A nanobody against ATP11 from Theileria annulata

The surface this nanobody covers on ATP11, a protein of Theileria annulata, is mostly helical, with strands along one side, and it mixes hydrophobic side chains with charged and polar ones. The structures are all modelled, and each effect reported here is a prediction about the interface rather than a measurement.

The target sequence is: MLLSGIRYSLNNIKLNDIMKLQLLKKLSSKDIIEIWKSKNNEKIYSTVMNSEKYMKIKTNSKICKNFIIPIKFNENYYNIFLQFNEKIILFTSLDYIHKFGIKNTNPIIYMTFYDELVKTHDLILLRTNILNNHLNKLQVINLIENTLKFYLDFNLFQWVKLFNLNPKQFNYKQYLNQNKHIFNI

The starting nanobody is: QVQLQESGGGLVQAGGSLRLSCAASGRSFGYGAMGWFRQAPGKEREFVAAITGILGSTYDADSVKGRFAISRDNAKNTVYLQMNSLKPEDTAVYYCAAGEGFKSPDSFYRADYWGQGTQVTVSS

Backbone model:
């Protein structure tokens, strides 16, 4: 199941679109992290990452752009489809893709990697925007943690590779059963 | 496969501070969440604080919010609990925990791995 891409208008791609980059560059990493994390609210999850993890995710996501993560929602769970598009991860419900088709599906969540400070501060700024009311912030934090875990952990990444490179051999029931502890199911 | 060793407990006067440490051993530890629970005599074990493995997001129990701070040094596989403004009701055995399943102060997911505990006693 290889999709051509979720349609999304790409605003705020650059850090300078949302912050005064030249002023940020004059600050210490500690001060930048404090300012950045202060912008959290119910619809925005702002956090940071170091270059080592970022480069590994960047490498792996060039090979494997797509994946699915189940997330608990009320008494059931839903599959969230994610797609890397350069420095953005787009998330949507797999059910929405099934019902409306990929080109008619908007993201419900997106996360942006801002790497403009990597050379000067060894710092990547992360911002996740929650675009609807289907998931609360804790569910979004768990979705992001699980997504990154699958792209960083060697053994978990084998599921991502199977999904992208040998999709007909990807067994969803086996995937879910072997990783129940990660998904809290 | 993961071994957890707590340190830093002891006796402290009310209003004082302590810093607990928990060293994890084992490469299989990976990117799992780590946290602290505590158990006072005659009471159930309760959640104190947790930190996520990848991005380091933190969760604190309401009873310690603003007074305790959890942090993690991934290079040393060590998690810390800075405890400030200690109260006699903070007296308990503090347990380090690790696992994939504990994510929220309102969920009592069972951790996969537990330390042996370190005693914290806060005198008035």

Numbering runs sequentially along each chain, not by an antibody scheme. At the outset the binder's CDR2 lies against the target's helix around E145 and reaches strand residues Y45 and T47. CDR1 touches the target's L152 and D153, and CDR3 its H181. Each round mutates the current lead, initially this starting design, and is compared with it.

1. The first round pairs L55E in CDR2 with Y109H in CDR3. Binder L55 rests against the target's Y45, T47, L126, E145 and L148, while Y109 has no steady contact. The pair is expected to hurt badly, and no reliable pose emerges. A likely cause is placing a carboxylate in a largely hydrophobic site beside the target's acidic E145.

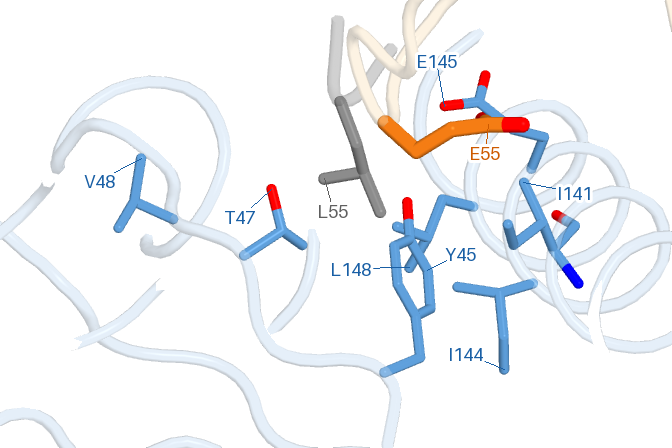
L55E, superposed near target Y45, T47, E145 and L148, with the old side chain gray, the new one orange and target residues blue. The close-ups each come from a single predicted structure, whose polar contacts are dashed; only those that persist from model to model count as bonds in the text.

2. F102S and K103Y alter CDR3, where F102 has no lasting contact and K103 grazes the target's L138, N142 and N184. This is computed to be favorable, and the variant becomes the current lead. S102 lies against target N142 and makes a backbone hydrogen bond to N184, Y103 has no steady partner yet, and binder Y59 gains target I141. A small polar residue may let the loop settle among these asparagines.

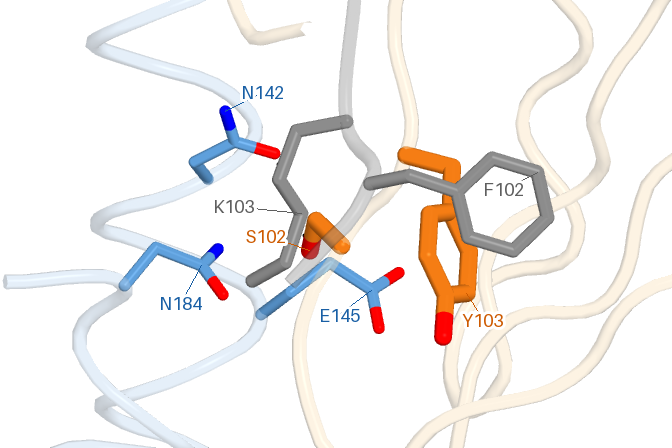
F102S and K103Y, superposed, with target N142, E145 and N184.

3. Next come S57T, E100R and S107R. Binder S57 hydrogen-bonds to target Y45, E100 bonds to target H181 and through its backbone to K149, and S107 is free. The trio is expected to help and is carried forward. T57 keeps the Y45 bond and reaches target I141, which Y59 releases. R100 loses the bond to H181 but still leans on it, and R107 meets target N184, though near the like-charged K72. The added packing may explain the gain.

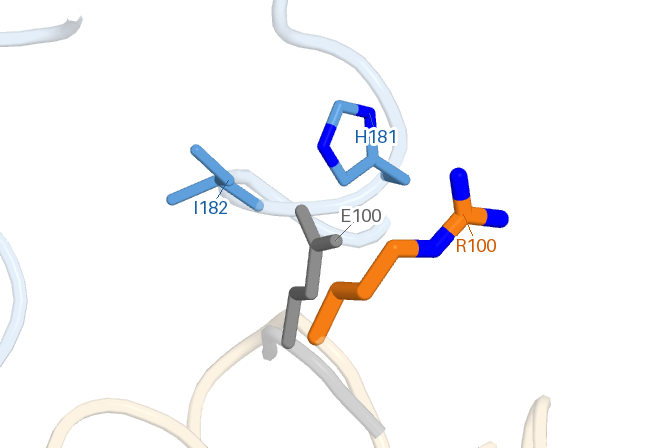
E100R beside target H181 and I182.

4. S28T, G56D and G99T put a mutation in each CDR. Only G56 touches the target, brushing E145. The outcome is computed to be favorable, so all three join the current lead. D56 still only brushes E145 and the threonines find no partner, leaving the gain unexplained by contacts.

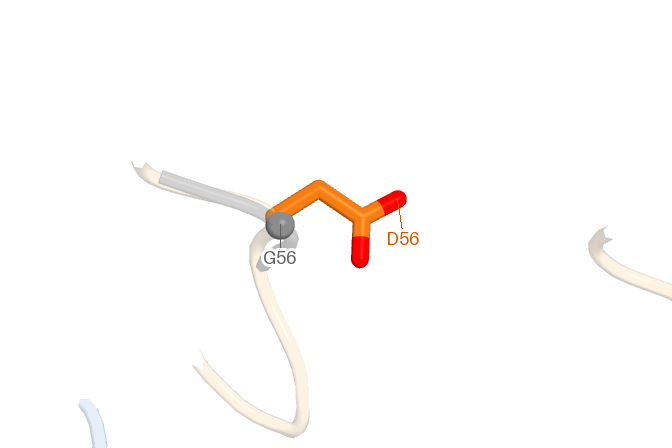
G56D, with no target residue close enough to draw.

5. This round combines I54V, G101S and S102D. Binder I54 sits against the target's K53, L148, K149 and L152, G101 skims the region around its I182, and S102 bonds to its N146 and N184. The set is expected to hurt. V54 keeps most of its packing, and S101 bonds to target N184. D102 forms a salt bridge with target K149 but sits near E145 and loses the serine's bonds, while binder Y103 and R107 also lose hydrogen bonds. The salt bridge apparently cannot repay that disruption.

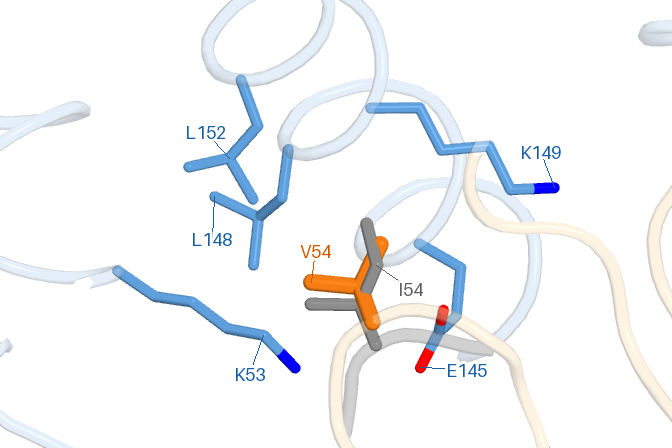
I54V among target K53, E145, L148, K149 and L152.

6. T52Y, D56K, G101V and P105I go in together. Binder T52 hydrogen-bonds to target E145, P105 rests on target L138, and D56 and G101 make only glancing contact. The result is computed to be strongly unfavorable, with no dependable pose. Replacing the short threonine with a ring could break the E145 bond, though the other mutations may also contribute.

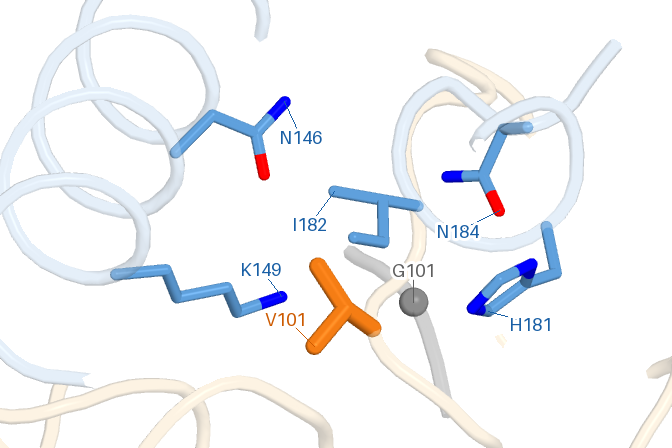
G101V, superposed near target N146, K149, H181, I182 and N184.

7. I54M and L55I exchange neighboring hydrophobic residues, which together cover the target from Y45 and L126 across to K53 and L152. They are expected to hurt considerably. M54 gives up target K53 and L152, while I55 trades L126 and L148 for I144. The backbone bonds to E145 survive, suggesting that side-chain shape matters here as well as hydrophobicity.

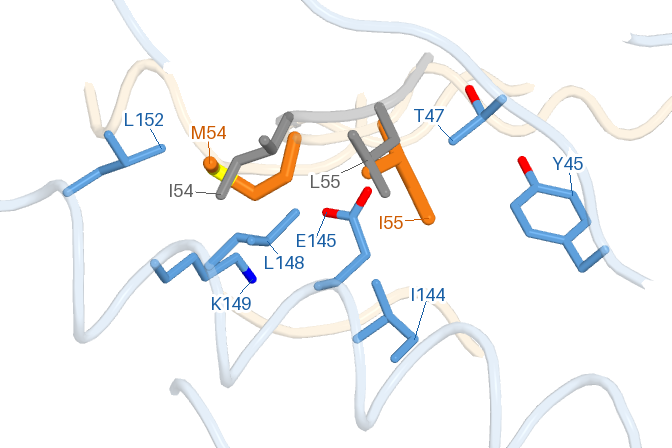
L55I and I54M with target Y45, T47, I144, E145, L148, K149 and L152.

8. In L55W with G101I, the leucine being replaced nestles between target Y45, L126 and L148, and the glycine lightly touches target K149, H181, I182 and N184. The computed effect is very unfavorable, and the binder cannot be placed with confidence. Either larger side chain could be crowding the interface.

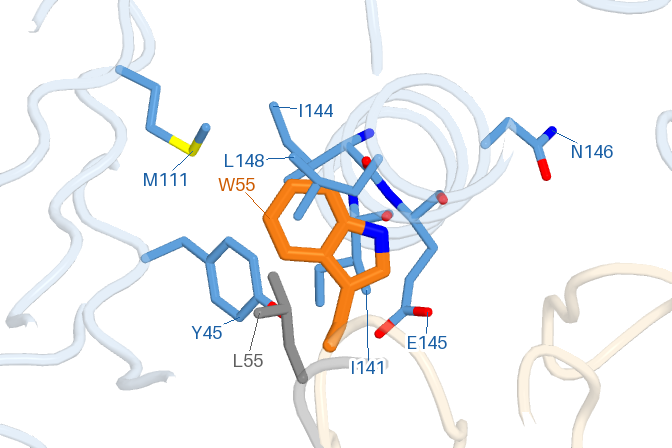
L55W, superposed near target Y45, M111, I144, E145 and L148.

9. L55I is now paired with R107F. Binder L55 has its usual contacts, including target L126 and L148, and R107 bonds to the target backbone at N184 and I185. This is expected to hurt, though less than round 7. I55 again swaps L126 and L148 for I144, F107 makes no stable contact, and binder R110 approaches the like-charged target K72. Lost packing and lost hydrogen bonds probably both count.

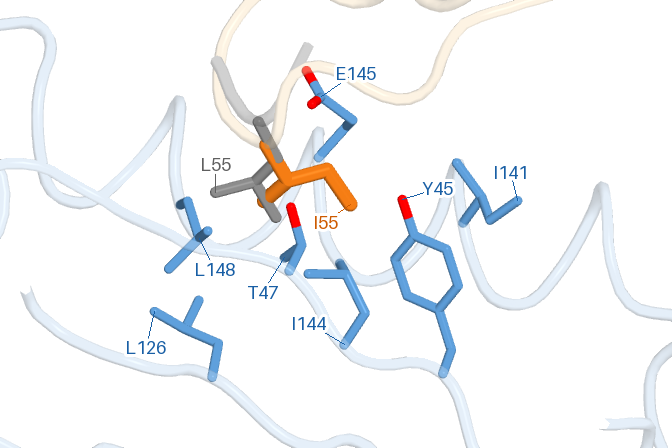
L55I among target Y45, T47, L126, I144 and L148.

10. The mutations are G53S, T57R, Y59V and S102G. Binder G53 makes a backbone bond to target E145, T57 holds target Y45 and I141, Y59 rests on L138, and S102 bonds to N146 and N184. Together they are computed to be highly unfavorable, and no trustworthy pose remains. With both CDR2 and CDR3 disturbed, no single cause can be picked out.

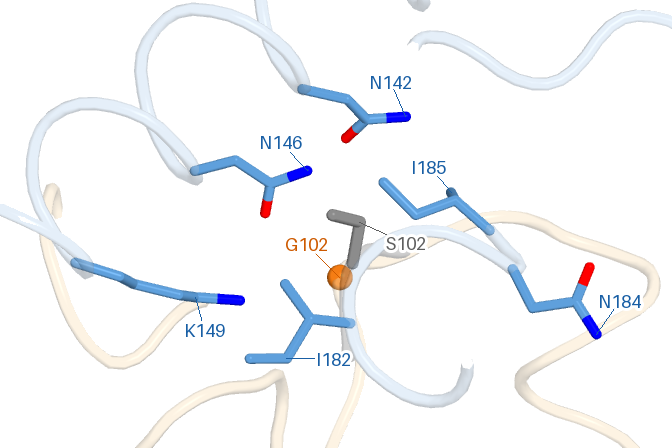
S102G near target N142, N146, I182 and N184.

11. T52V and R107K are both conservative. Binder T52 hydrogen-bonds to target E145, and R107 to the target backbone at N184 and I185. A large unfavorable effect is computed, with the binder's placement uncertain. Valine has threonine's shape without its hydroxyl, which, alongside round 6, points to the E145 bond. Lysine's more limited hydrogen bonding may matter too.

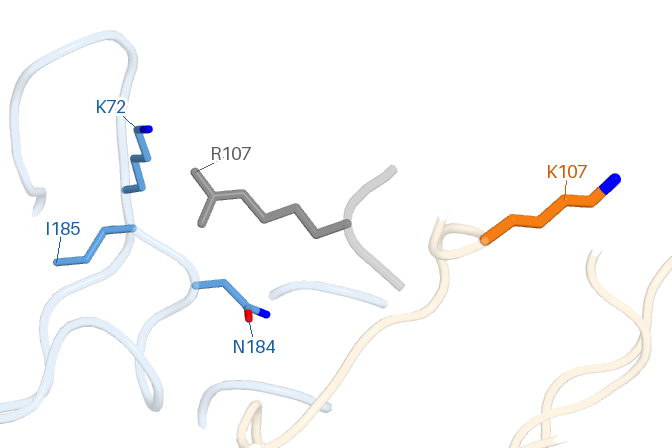
R107K, superposed near target K72, N184 and I185.

12. D56G, S102F, Y103K and R107S restore starting residues. In the current lead, D56 skims target E145, S102 and R107 bond around target N146 and N184, and Y103 rests on target L138 with a backbone bond to N142. The reversal is expected to hurt a great deal. F102 lies on target I141 and N142 without those bonds, K103 and S107 disengage, and binder L55, T57 and P105 lose some packing. The CDR3 bonds may help seat the whole nanobody.

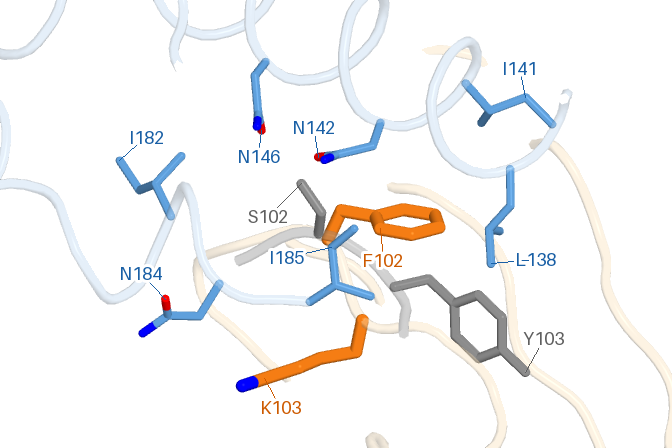
S102F and Y103K with target L138, I141, N142, N146 and N184.

13. G30W, G101L, S102F and Y103W all add bulk. The glycines graze the target, G30 at K149 and D153 and G101 around I182, while S102 and Y103 engage target N142. This is computed to be markedly unfavorable. Neither tryptophan finds a steady partner, L101 touches target N184, and F102 moves onto target L138 and N142. The serine's bonds to N146 and N184 vanish, as does the bond from binder R107 to N184, and the new hydrophobic contacts seem poor compensation.

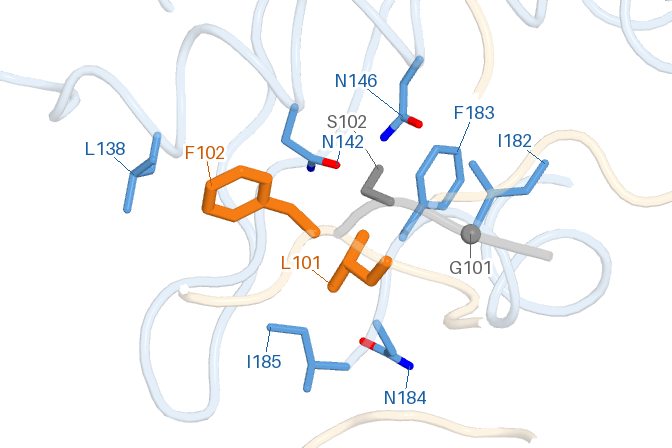
S102F and G101L with target L138, N142, N146, I182 and N184.

14. L55Y, T57E and R100Y replace a leucine set against target L126 and L148, a threonine bonded to target Y45, and an arginine lying on target H181. The combination is expected to hurt severely and gives no reliable pose. Tyrosine may fit the leucine's site poorly, and glutamate brings charge toward the target's Y45 and I141.

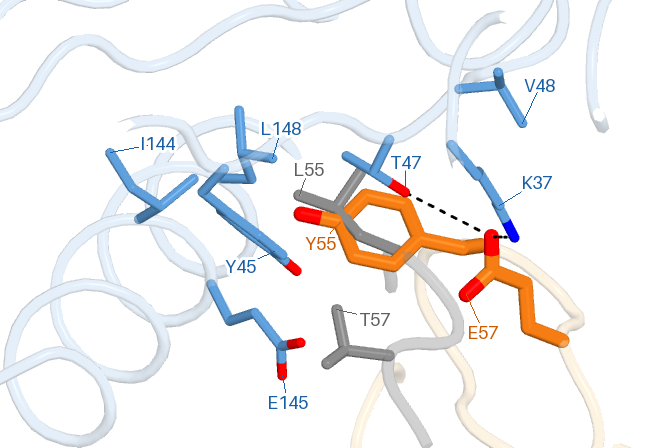
L55Y and T57E with target K37, Y45, T47, E145 and L148.

15. Here the set is G32L, I54P, D56Q and Y103W. G32 and D56 just brush target K149 and E145, respectively. I54 covers target L148 and L152 with a backbone bond to E145, and Y103 engages target L138 and N142. The computed outcome is deeply unfavorable, without a credible pose. Proline has no backbone NH to donate to E145, making I54P one plausible cause.

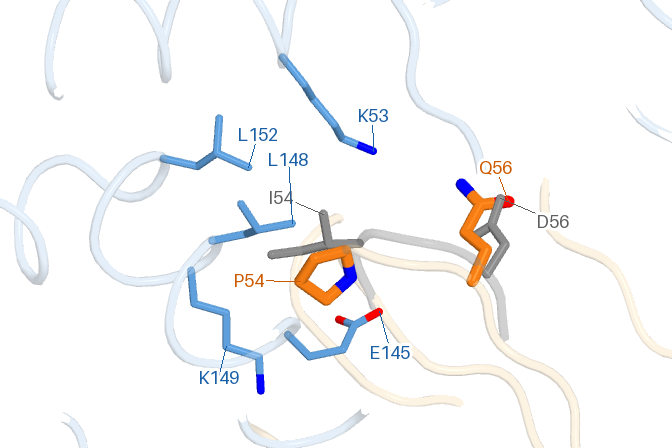
I54P and D56Q, superposed near target K53, E145, L148, K149 and L152.

16. G30D, G53K, R100T and S102W follow. Binder G30 skims target K149 and D153, G53 has its backbone bond to E145, R100 lies on H181, and S102 bonds to N146 and N184. These are expected to hurt substantially. T100 and W102 gain bonds to the target backbone at H181 and I182, but the N146 bond goes, and the new lysine loses the E145 bond. Binder Y31 and L55 shed packing, and binder R72 nears the target's K53, so the nanobody may have shifted.

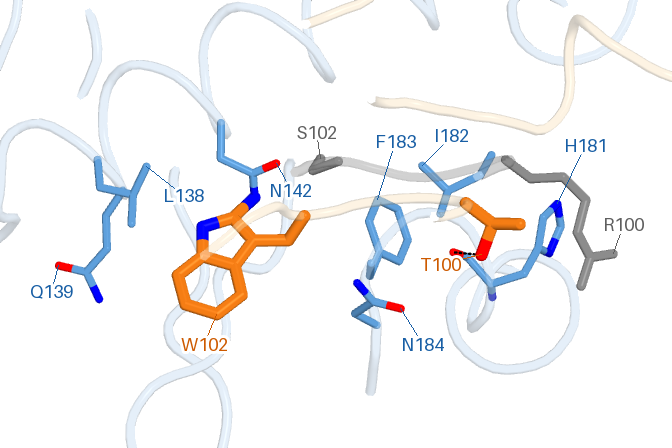
S102W and R100T with target N142, H181, I182 and N184.

17. This round brings Y31L, G53R, F108L and Y109R. Binder Y31 lies across target K149, L152 and D153, G53 bonds through its backbone to E145, and F108 and Y109 have no steady contact. The set is computed to be favorable and becomes the current lead. R53 keeps the E145 bond, while L31 only grazes K149. Binder R107 leaves target K72 and now bonds to the side chain of N184, and P105 releases target L138. Less charge repulsion might contribute, but the contacts do not clearly explain the gain.

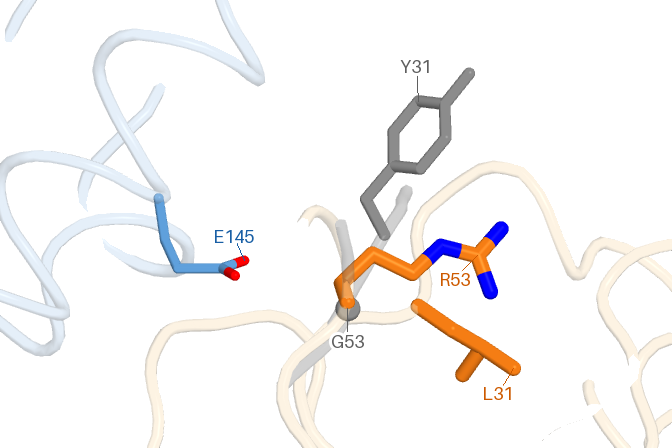
Y31L and G53R, superposed, with target E145.

18. F29Y, L55Y and Y103A are tried together. Binder F29 brushes target D153, L55 contacts target Y45, T47, M49, L126 and L148, and Y103 engages target L138 and N142. They are expected to hurt greatly, and the pose becomes uncertain. As in round 14, tyrosine probably suits the leucine's site poorly, and alanine removes the ring that covers L138.

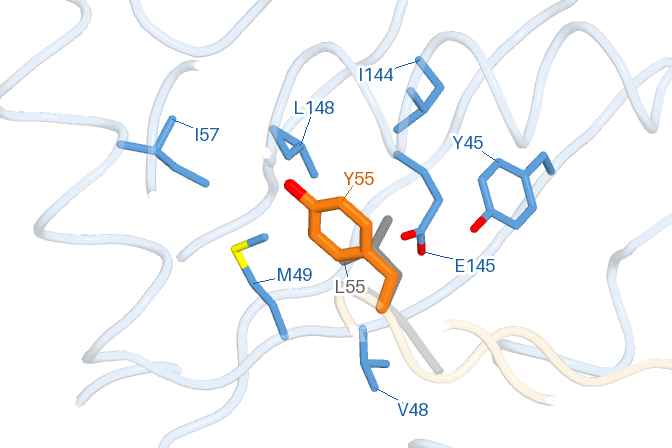
L55Y, superposed near target Y45, M49, I144, E145 and L148.

The best design is the one from round 17, which also carries the mutations of rounds 2, 3 and 4. It is computed to be far more favorable than the start, with a confidently predicted interface.

Its sequence is: QVQLQESGGGLVQAGGSLRLSCAASGRTFGLGAMGWFRQAPGKEREFVAAITRILDTTYDADSVKGRFAISRDNAKNTVYLQMNSLKPEDTAVYYCAATRGSYSPDRLRRADYWGQGTQVTVSS

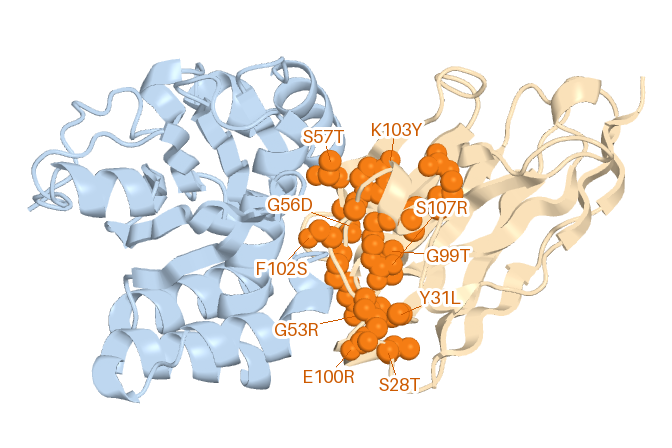
The final complex, with the target pale blue, the binder pale orange and side chains that differ from the start as orange spheres.

The predictions favor a binder that surrounds the target's E145 with hydrogen bonds, from the hydroxyl of T52 and the backbone of positions 53 to 55. Position 53 can accommodate arginine, which keeps that bond. Beside these, the preferred residues are isoleucine at 54, against target L148, K149 and L152, and leucine at 55, against Y45, T47, M49, L126 and L148. Binder T57 supplies a hydroxyl for target Y45 and packing for I141, while Y59 and Y103 cover target L138. In CDR3, the models favor a small hydrogen-bonding serine at 102 among target N142, N146, I182 and N184, with R100 on target H181 and R107 at N184.

They argue against charge, aromatic rings or even isoleucine at binder position 55, against losing the hydroxyl at 52, against enlarging G101, and against acidic or bulky residues at 102. Because every round changes several residues at once, each of these preferences is an inference from the pattern across variants.